# Side-chain replacements in a nanobody against a heavy-metal-associated domain protein

The target was a heavy-metal-associated domain-containing protein from Pseudomonadota.

Target sequence: MKTPQANIVVDVRQALSPQTGVELVNELVRELGVSRAWISPRTSRLVLVDFDPRQTDTQHILHTVTARGFDACLVGM

Starting nanobody, numbered sequentially rather than by an antibody scheme: QVQLQESGGGLVQAGGSLRLSCKASGILLRTHVVTWYRQAPGKERELVALILPSGFTVTVDSVKGRFTISRDNVQNTVYLEMNNLKPEDTAVYYCNAYDKRLRRDYWGQGTQVTVSS

This is the structural model for those sequences.
Amino acid sequence: MKTPQANIVVDVRQALSPQTGVELVNELVRELGVSRAWISPRTSRLVLVDFDPRQTDTQHILHTVTARGFDACLVGM
Amino acid sequence: QVQLQESGGGLVQAGGSLRLSCKASGILLRTHVVTWYRQAPGKERELVALILPSGFTVTVDSVKGRFTISRDNVQNTVYLEMNNLKPEDTAVYYCNAYDKRLRRDYWGQGTQVTVSS
């Protein structure tokens, strides 16, 4: 039986370069409870994150992004 | 005692292929986020590709379609398959293994890849 999985979209107000985007994804997937993260193929501003809500939450995920100096908000909560 | 050892680097002509290996002892790579970085002379180290315990992978756009990261749990080794190599791929390649639960990472010493034109 698979672990429950939630997802969230983070809107990063600065467009992410390919290298900066991959570095941010690396930081996100290093968080306990995050199972994957990626940059939306439609825009370089949206970061999609799948996570286990028993291990982390949307505010920790947002903090991972903003702690790197990005201006960001959660989308579609 | 934990060790990561990269191997498989060398000199290759442009268009050629190499497979890098990151073999671990003292930890199981299956339980770590394993990342390949590279650093060219005079440049900052940059992320190339990563693989999660789940098998999820990420590859930077500049090497997408040419490089593939994979893991062999029996050999406790992560690979970077590099195809259609270009001179701009010349760098020292480093393996990093990160344990999310312990918040601890380990680094290899690097392996040199040199691509001649």

Every structure and binding outcome here came from computation, not from experiment.

## P53I + S54D

In the binder's CDR2, Pro53 had no consistent target contact and Ser54 only grazed target Ser35. With P53I + S54D, predicted binding improved. Asp54 formed a salt bridge with target Arg36, while Ile53 still found no steady partner. Binder Leu52 also reached that arginine, although Leu50 loosened against the target helix. The new charge pair was the likeliest cause, but neither replacement was tested alone. This mutant became the parent sequence.

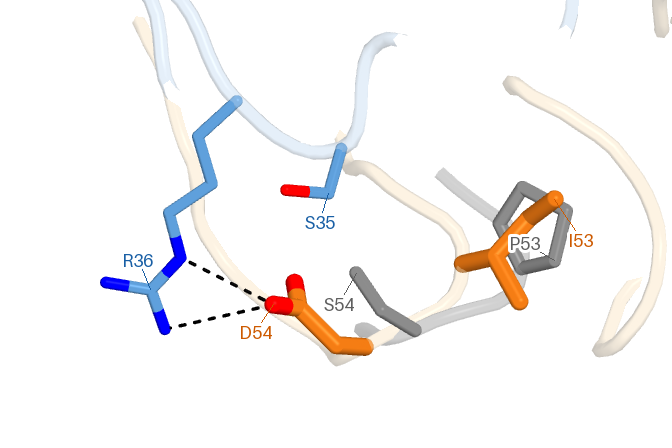
P53I and S54D near target Ser35 and Arg36, with old side chains gray, new ones orange and target residues blue. In every panel, a dashed line is a polar contact in that particular model; a bond that most other predictions lack is treated as absent in the text.

## L52I + F56L

Binder Leu52 lay against target Val29 and Arg36, and binder Phe56 against target Arg36 and Trp38. L52I + F56L left predicted binding essentially unchanged. Ile52 kept the same partners, and Leu56 held Arg36 but lost Trp38, suggesting that other hydrophobic shapes could serve here. The parent sequence was retained.

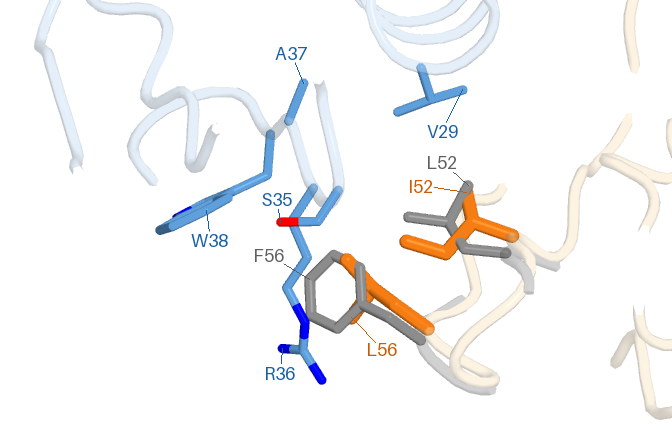
L52I and F56L beside target Val29, Arg36 and Trp38.

## L50K + Y98W

Binder Leu50 brushed target Val22, Asn26 and Val29, and binder Tyr98 rested on target Arg30. The L50K + Y98W mutant was a far poorer predicted binder. It could not be placed reliably, leaving no contacts to interpret. Burying a charge beside valines may have been costly, as may tryptophan's extra bulk.

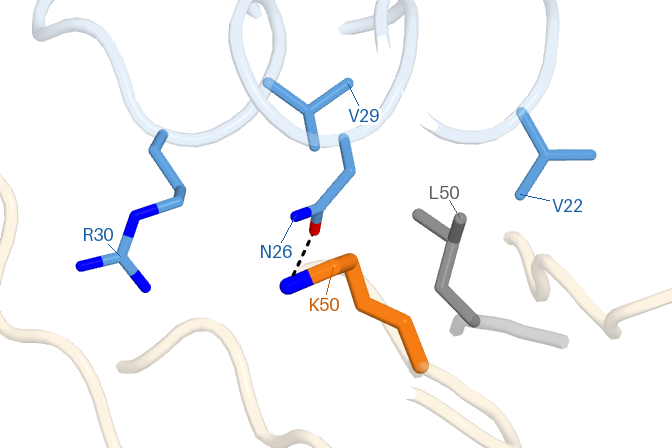
L50K with target Val22, Asn26, Val29 and Arg30.

## N96E + D105Q

In CDR3, Asn96 hydrogen-bonded to target Arg30 and Asp105 formed a salt bridge with it. Predicted affinity stayed about level after N96E + D105Q. Glu96 took over the salt bridge, while Gln105 scarcely reached the arginine, so moving the negative charge appeared to be an even trade. Neither replacement was kept.

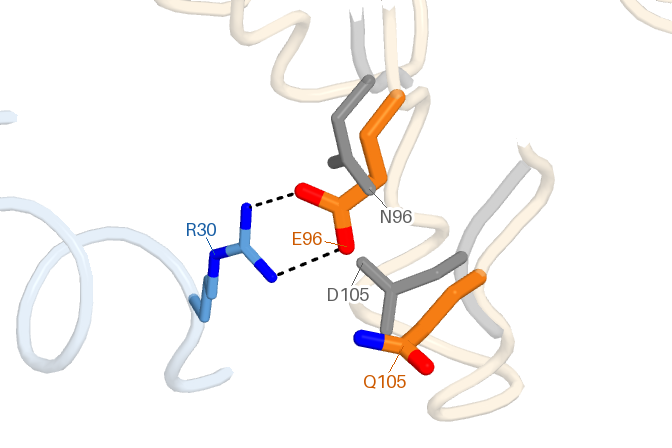
N96E and D105Q around target Arg30.

## F56Q + D105W

F56Q removed the ring lying on target Arg36 and Trp38, and D105W removed the acid paired with target Arg30. Predicted affinity fell sharply. Gln56 still met Arg36, but Trp105 hardly touched Arg30, and binder Leu52 and Asp54 lost their hold on Arg36. Losing salt bridges to both arginines probably explained much of the drop.

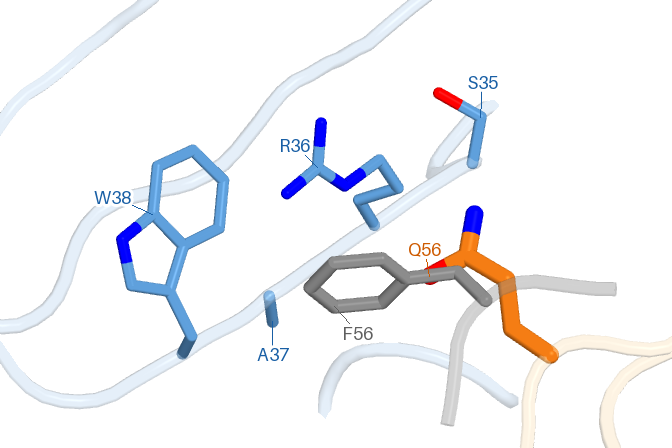
F56Q beside target Arg36 and Trp38.

## L52Y + K100M

Binder Leu52 contacted target Val29 and Arg36. Binder Lys100 donated hydrogen bonds to the backbone of target Val29, Glu31 and Val34 and lay along Arg30 and Leu32. By the model, L52Y + K100M made the nanobody much less likely to bind. It adopted a different pose, with Tyr52 at target Ser40 and Leu46, and Met100 at target Arg45 and Leu46. Methionine's side chain cannot donate hydrogen bonds, which may have released the original site, though tyrosine could also have crowded it.

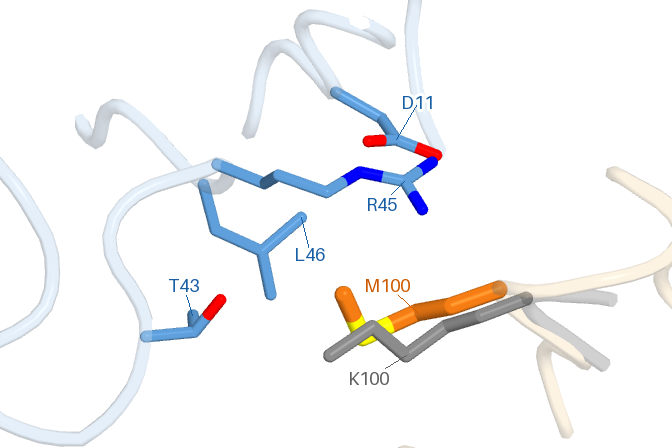
K100M near target Arg45 and Leu46, with the parent overlaid on the mutant's pose.

## D54L + N96E

Binder Asp54 paired with target Arg36, and binder Asn96 hydrogen-bonded to target Arg30. D54L + N96E reduced predicted binding. Leu54 merely skimmed target Ser35, and Glu96 gained a salt bridge to Arg30 as binder Asp105 lost its own. The extra acid thus seemed to offer nothing that offset the missing bridge to Arg36.

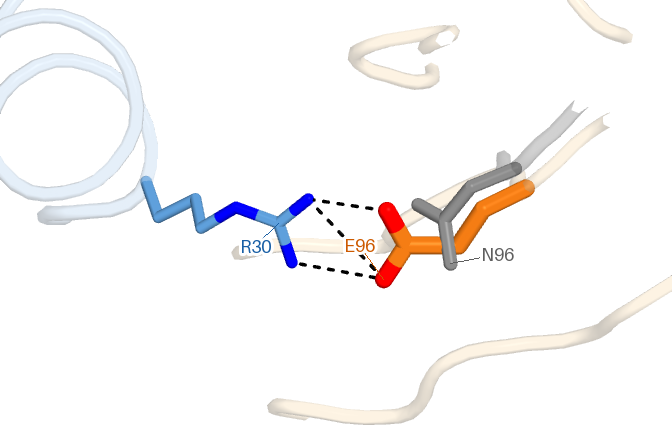
N96E next to target Arg30.

## L50S + K100Y

L50S shortened the leucine near target Val22, Asn26 and Val29, while K100Y replaced the lysine bonded to the target backbone at the helix end. The pair was expected to hurt badly, and no dependable binding pose emerged. Serine offered little to the valines, and a rigid tyrosine probably could not mimic lysine's hydrogen bonds.

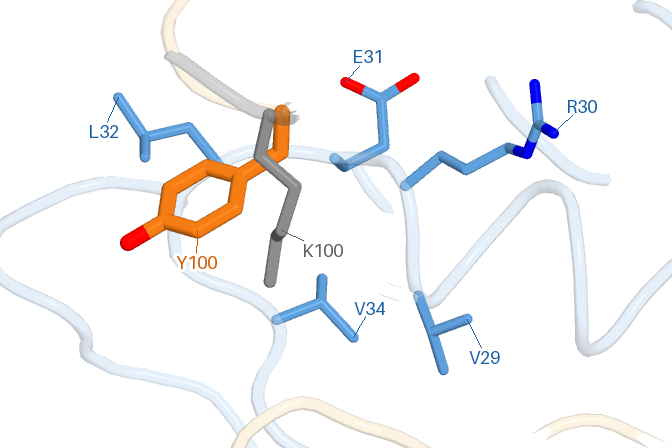
K100Y overlaid on the parent's pose, near target Val29, Glu31 and Val34.

## L52N + Y98E

Binder Leu52 sat against target Val29 and Arg36, and binder Tyr98 against target Arg30. L52N + Y98E gave a poorer predicted binder. Asn52 hydrogen-bonded to the backbone of target Val34 and Ser35, and Glu98 formed a salt bridge with Arg30. However, binder Asp105 lost its bridge, and binder Lys100 its bond to target Glu31. The new polar contacts may not have repaid these losses and the cost of shedding water.

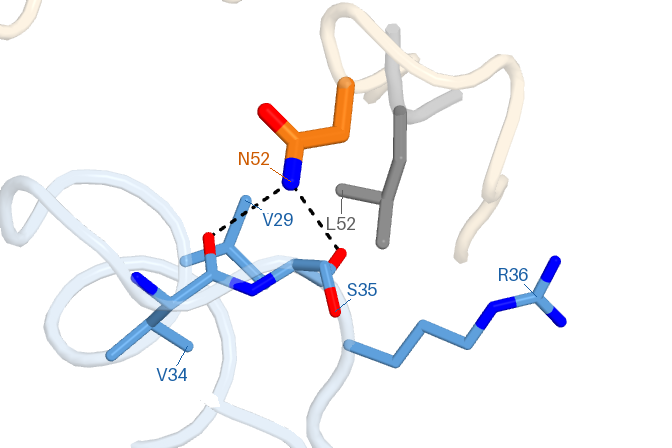
L52N with target Val29, Val34, Ser35 and Arg36.

## L50H + F56Y

Binder Leu50 lightly touched the target helix, and binder Phe56 leaned on target Arg36 and Trp38. Predicted binding was greatly reduced by L50H + F56Y. The modelled complex was too uncertain to read. Polar histidine may have suited the helix valines poorly, but an effect of the tyrosine hydroxyl could not be excluded.

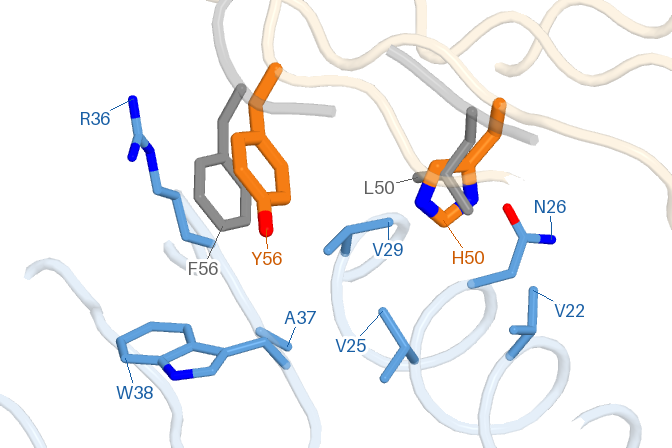
L50H and F56Y with target Val22, Asn26, Val29, Arg36 and Trp38.

## T35Y + D105E

Thr35 in CDR1 hydrogen-bonded to target Asn26, and binder Asp105 paired with target Arg30. After T35Y + D105E, predicted affinity fell steeply, and the nanobody had no convincing placement. Since glutamate preserved the charge, crowding by the much larger tyrosine seemed the likelier cause.

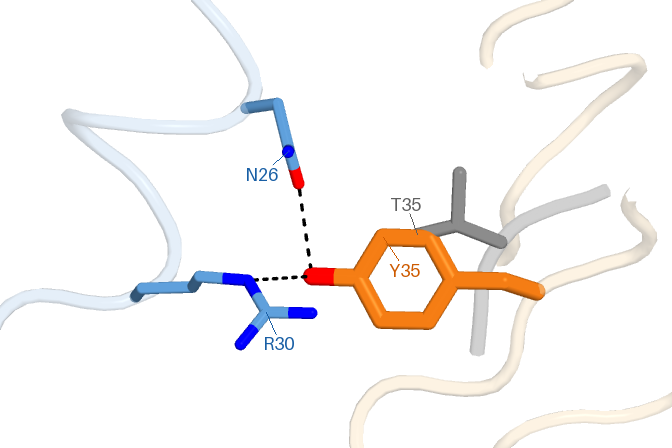
T35Y beside target Asn26 and Arg30.

## L50N + K100R

Binder Leu50 bordered target Val22, Asn26 and Val29, while binder Lys100 bonded to the backbone of target Val29, Glu31 and Val34. The model rated L50N + K100R far less likely to bind and gave no trustworthy pose. Asparagine's polarity beside the valines, arginine's broader tip, or both could have been responsible.

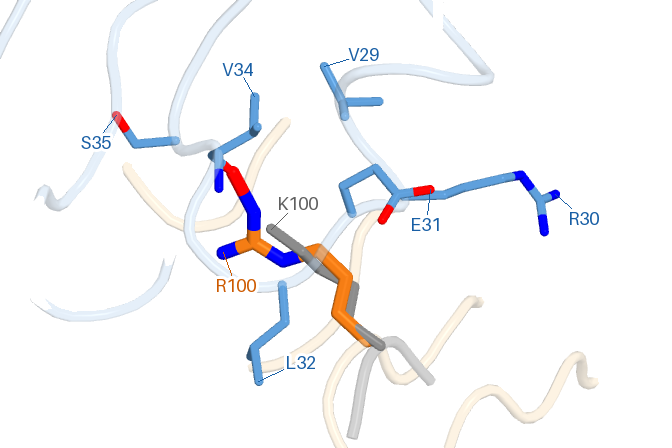
K100R near target Val29, Glu31, Leu32 and Val34.

## V33I + K100Q

Binder Val33 just reached target Asn26 and Val29, and binder Lys100 held the target backbone where the helix ended. V33I + K100Q made little difference to predicted binding. Ile33 settled against Val29 and Gln100 reproduced lysine's backbone hydrogen bonds, while binder Asn96 lost its bond to target Arg30. Position 100 therefore appeared to need a well-fitting donor more than a positive charge. The parent sequence stayed as it was.

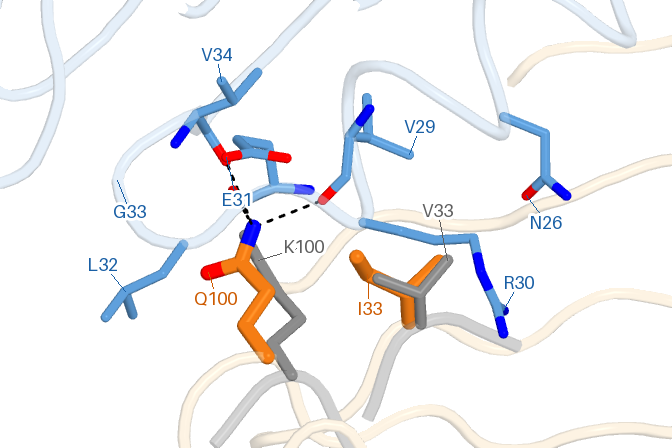
V33I and K100Q with target Asn26, Val29, Glu31 and Val34.

## L50F + D105E

Binder Leu50 made only glancing contact with target Val22, Asn26 and Val29, and binder Asp105 bridged to target Arg30. Predicted affinity rose with L50F + D105E. Phe50 pressed against target Val22, Val25, Asn26 and Val29, and Glu105 kept the salt bridge. Binder Thr35 gained a hydrogen bond to Arg30, while binder Tyr37 and Lys100 lost theirs to target Asn26 and Glu31, respectively. The ring probably covered a hydrophobic helix face that leucine had underfilled, though the longer acid may have contributed. Both replacements entered the parent sequence.

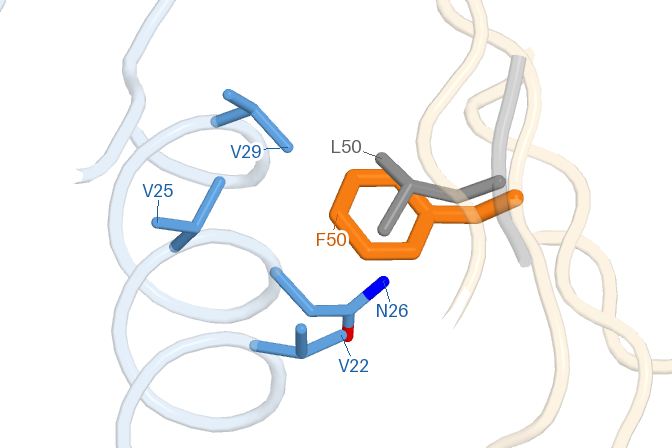
L50F facing target Val22, Val25, Asn26 and Val29.

## F50T + R101N

Binder Phe50 covered the target helix face, whereas binder Arg101 only grazed target Leu32. F50T + R101N produced a much poorer predicted binder than the new parent sequence. Thr50 hydrogen-bonded to target Asn26 but gave up the valines, and Asn101 remained peripheral. Lost hydrophobic packing was the most plausible reason.

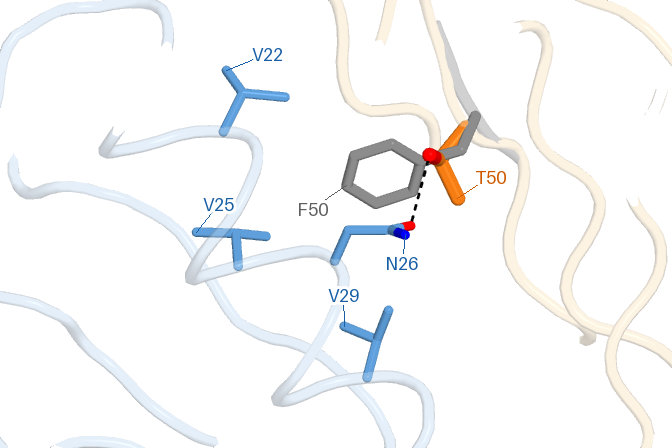
F50T facing target Val22, Val25, Asn26 and Val29.

## F56Q + Y98Q

Binder Phe56 and Tyr98 rested on target Arg36 and Arg30, respectively. F56Q + Y98Q was expected to hurt severely, and the mutant could not be positioned with confidence. Aromatic rings give arginine a broad surface to lie on, which flexible glutamines may have failed to supply.

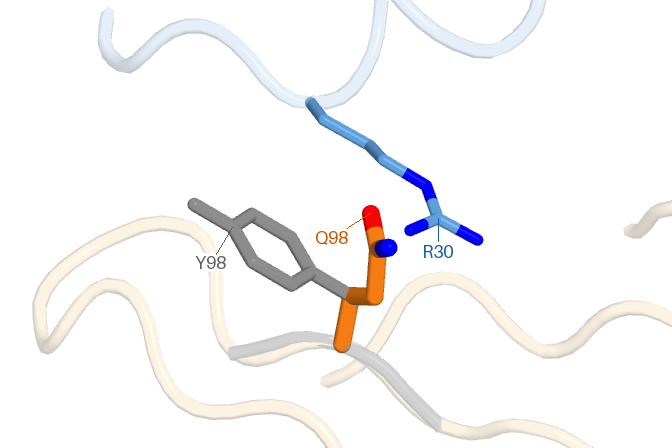
Y98Q overlaid on the parent's pose, beside target Arg30.

## T35H + K100I

Binder Thr35 hydrogen-bonded to target Asn26 and Arg30, and binder Lys100 to the backbone of target Val29 and Val34. T35H + K100I strongly reduced predicted binding. His35 kept threonine's partners, whereas Ile100 touched target Arg30 and Leu32 without bonding to the backbone. This pointed to the missing donor at position 100, although histidine's bulk may also have mattered.

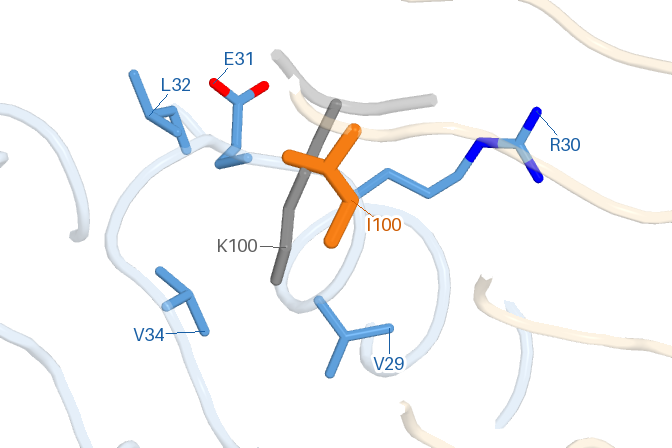
K100I with target Val29, Arg30, Leu32 and Val34.

## F50L + K100R

Binder Phe50 spanned the target helix, and binder Lys100 lay along target Arg30, Glu31 and Leu32 while bonding to the nearby backbone. Predicted affinity fell a long way with F50L + K100R. Leu50 retained packing only with target Asn26. Arg100 preserved the backbone bonds but lost contact with Glu31 and Leu32. Uncovering the helix valines probably hurt, and arginine may have fitted less snugly.

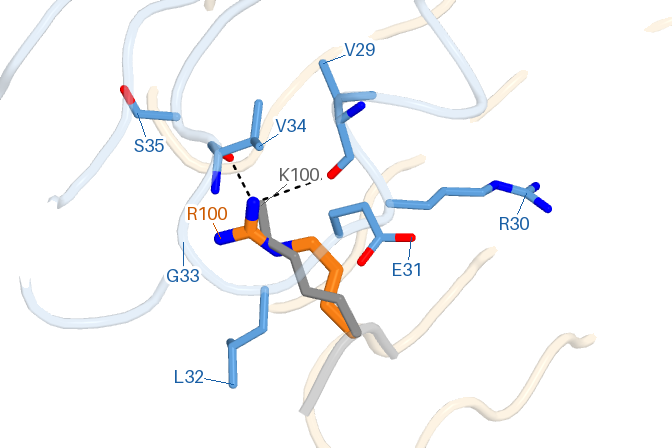
K100R with target Val29, Arg30, Glu31, Leu32 and Val34.

## The final design and the target's preferences

The best design was the L50F + D105E mutant, which carried L50F + P53I + S54D + D105E relative to the start. It was a far better predicted binder than the starting nanobody, with an interface modelled at moderate confidence.

Final sequence: QVQLQESGGGLVQAGGSLRLSCKASGILLRTHVVTWYRQAPGKERELVAFILIDGFTVTVDSVKGRFTISRDNVQNTVYLEMNNLKPEDTAVYYCNAYDKRLRREYWGQGTQVTVSS

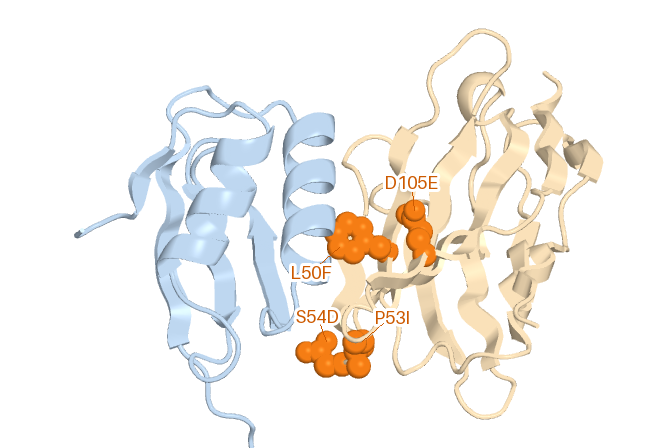
The whole final complex, with the target pale blue, the binder pale orange and the replaced side chains as orange spheres.

Because replacements always came in pairs, each position's role remained an inference. The predictions favored a large, nonpolar ring at binder position 50, covering target Val22, Val25 and Val29. Binder Leu47, Val58 and Val60 added packing around target Val22, and leucine or isoleucine served at position 52.

Each target arginine was best matched by an acid plus a packing partner. For Arg36, these were binder Asp54 and phenylalanine or leucine at 56. For Arg30, they were binder Glu105 and Tyr98, supported by hydrogen bonds from Thr35 and Asn96. Binder position 100 favored a slender donor, lysine or glutamine, for the target backbone at the helix end.

The predictions disfavored mutants with small, polar or charged residues at binder position 50, bulky rings at 35, glutamine at 56, or substitutes for Tyr98. Those with hydrophobic residues, tyrosine or arginine at 100 also fared poorly, as did those that left a target arginine without an acid. An additional acid near target Arg30 only displaced the existing salt bridge.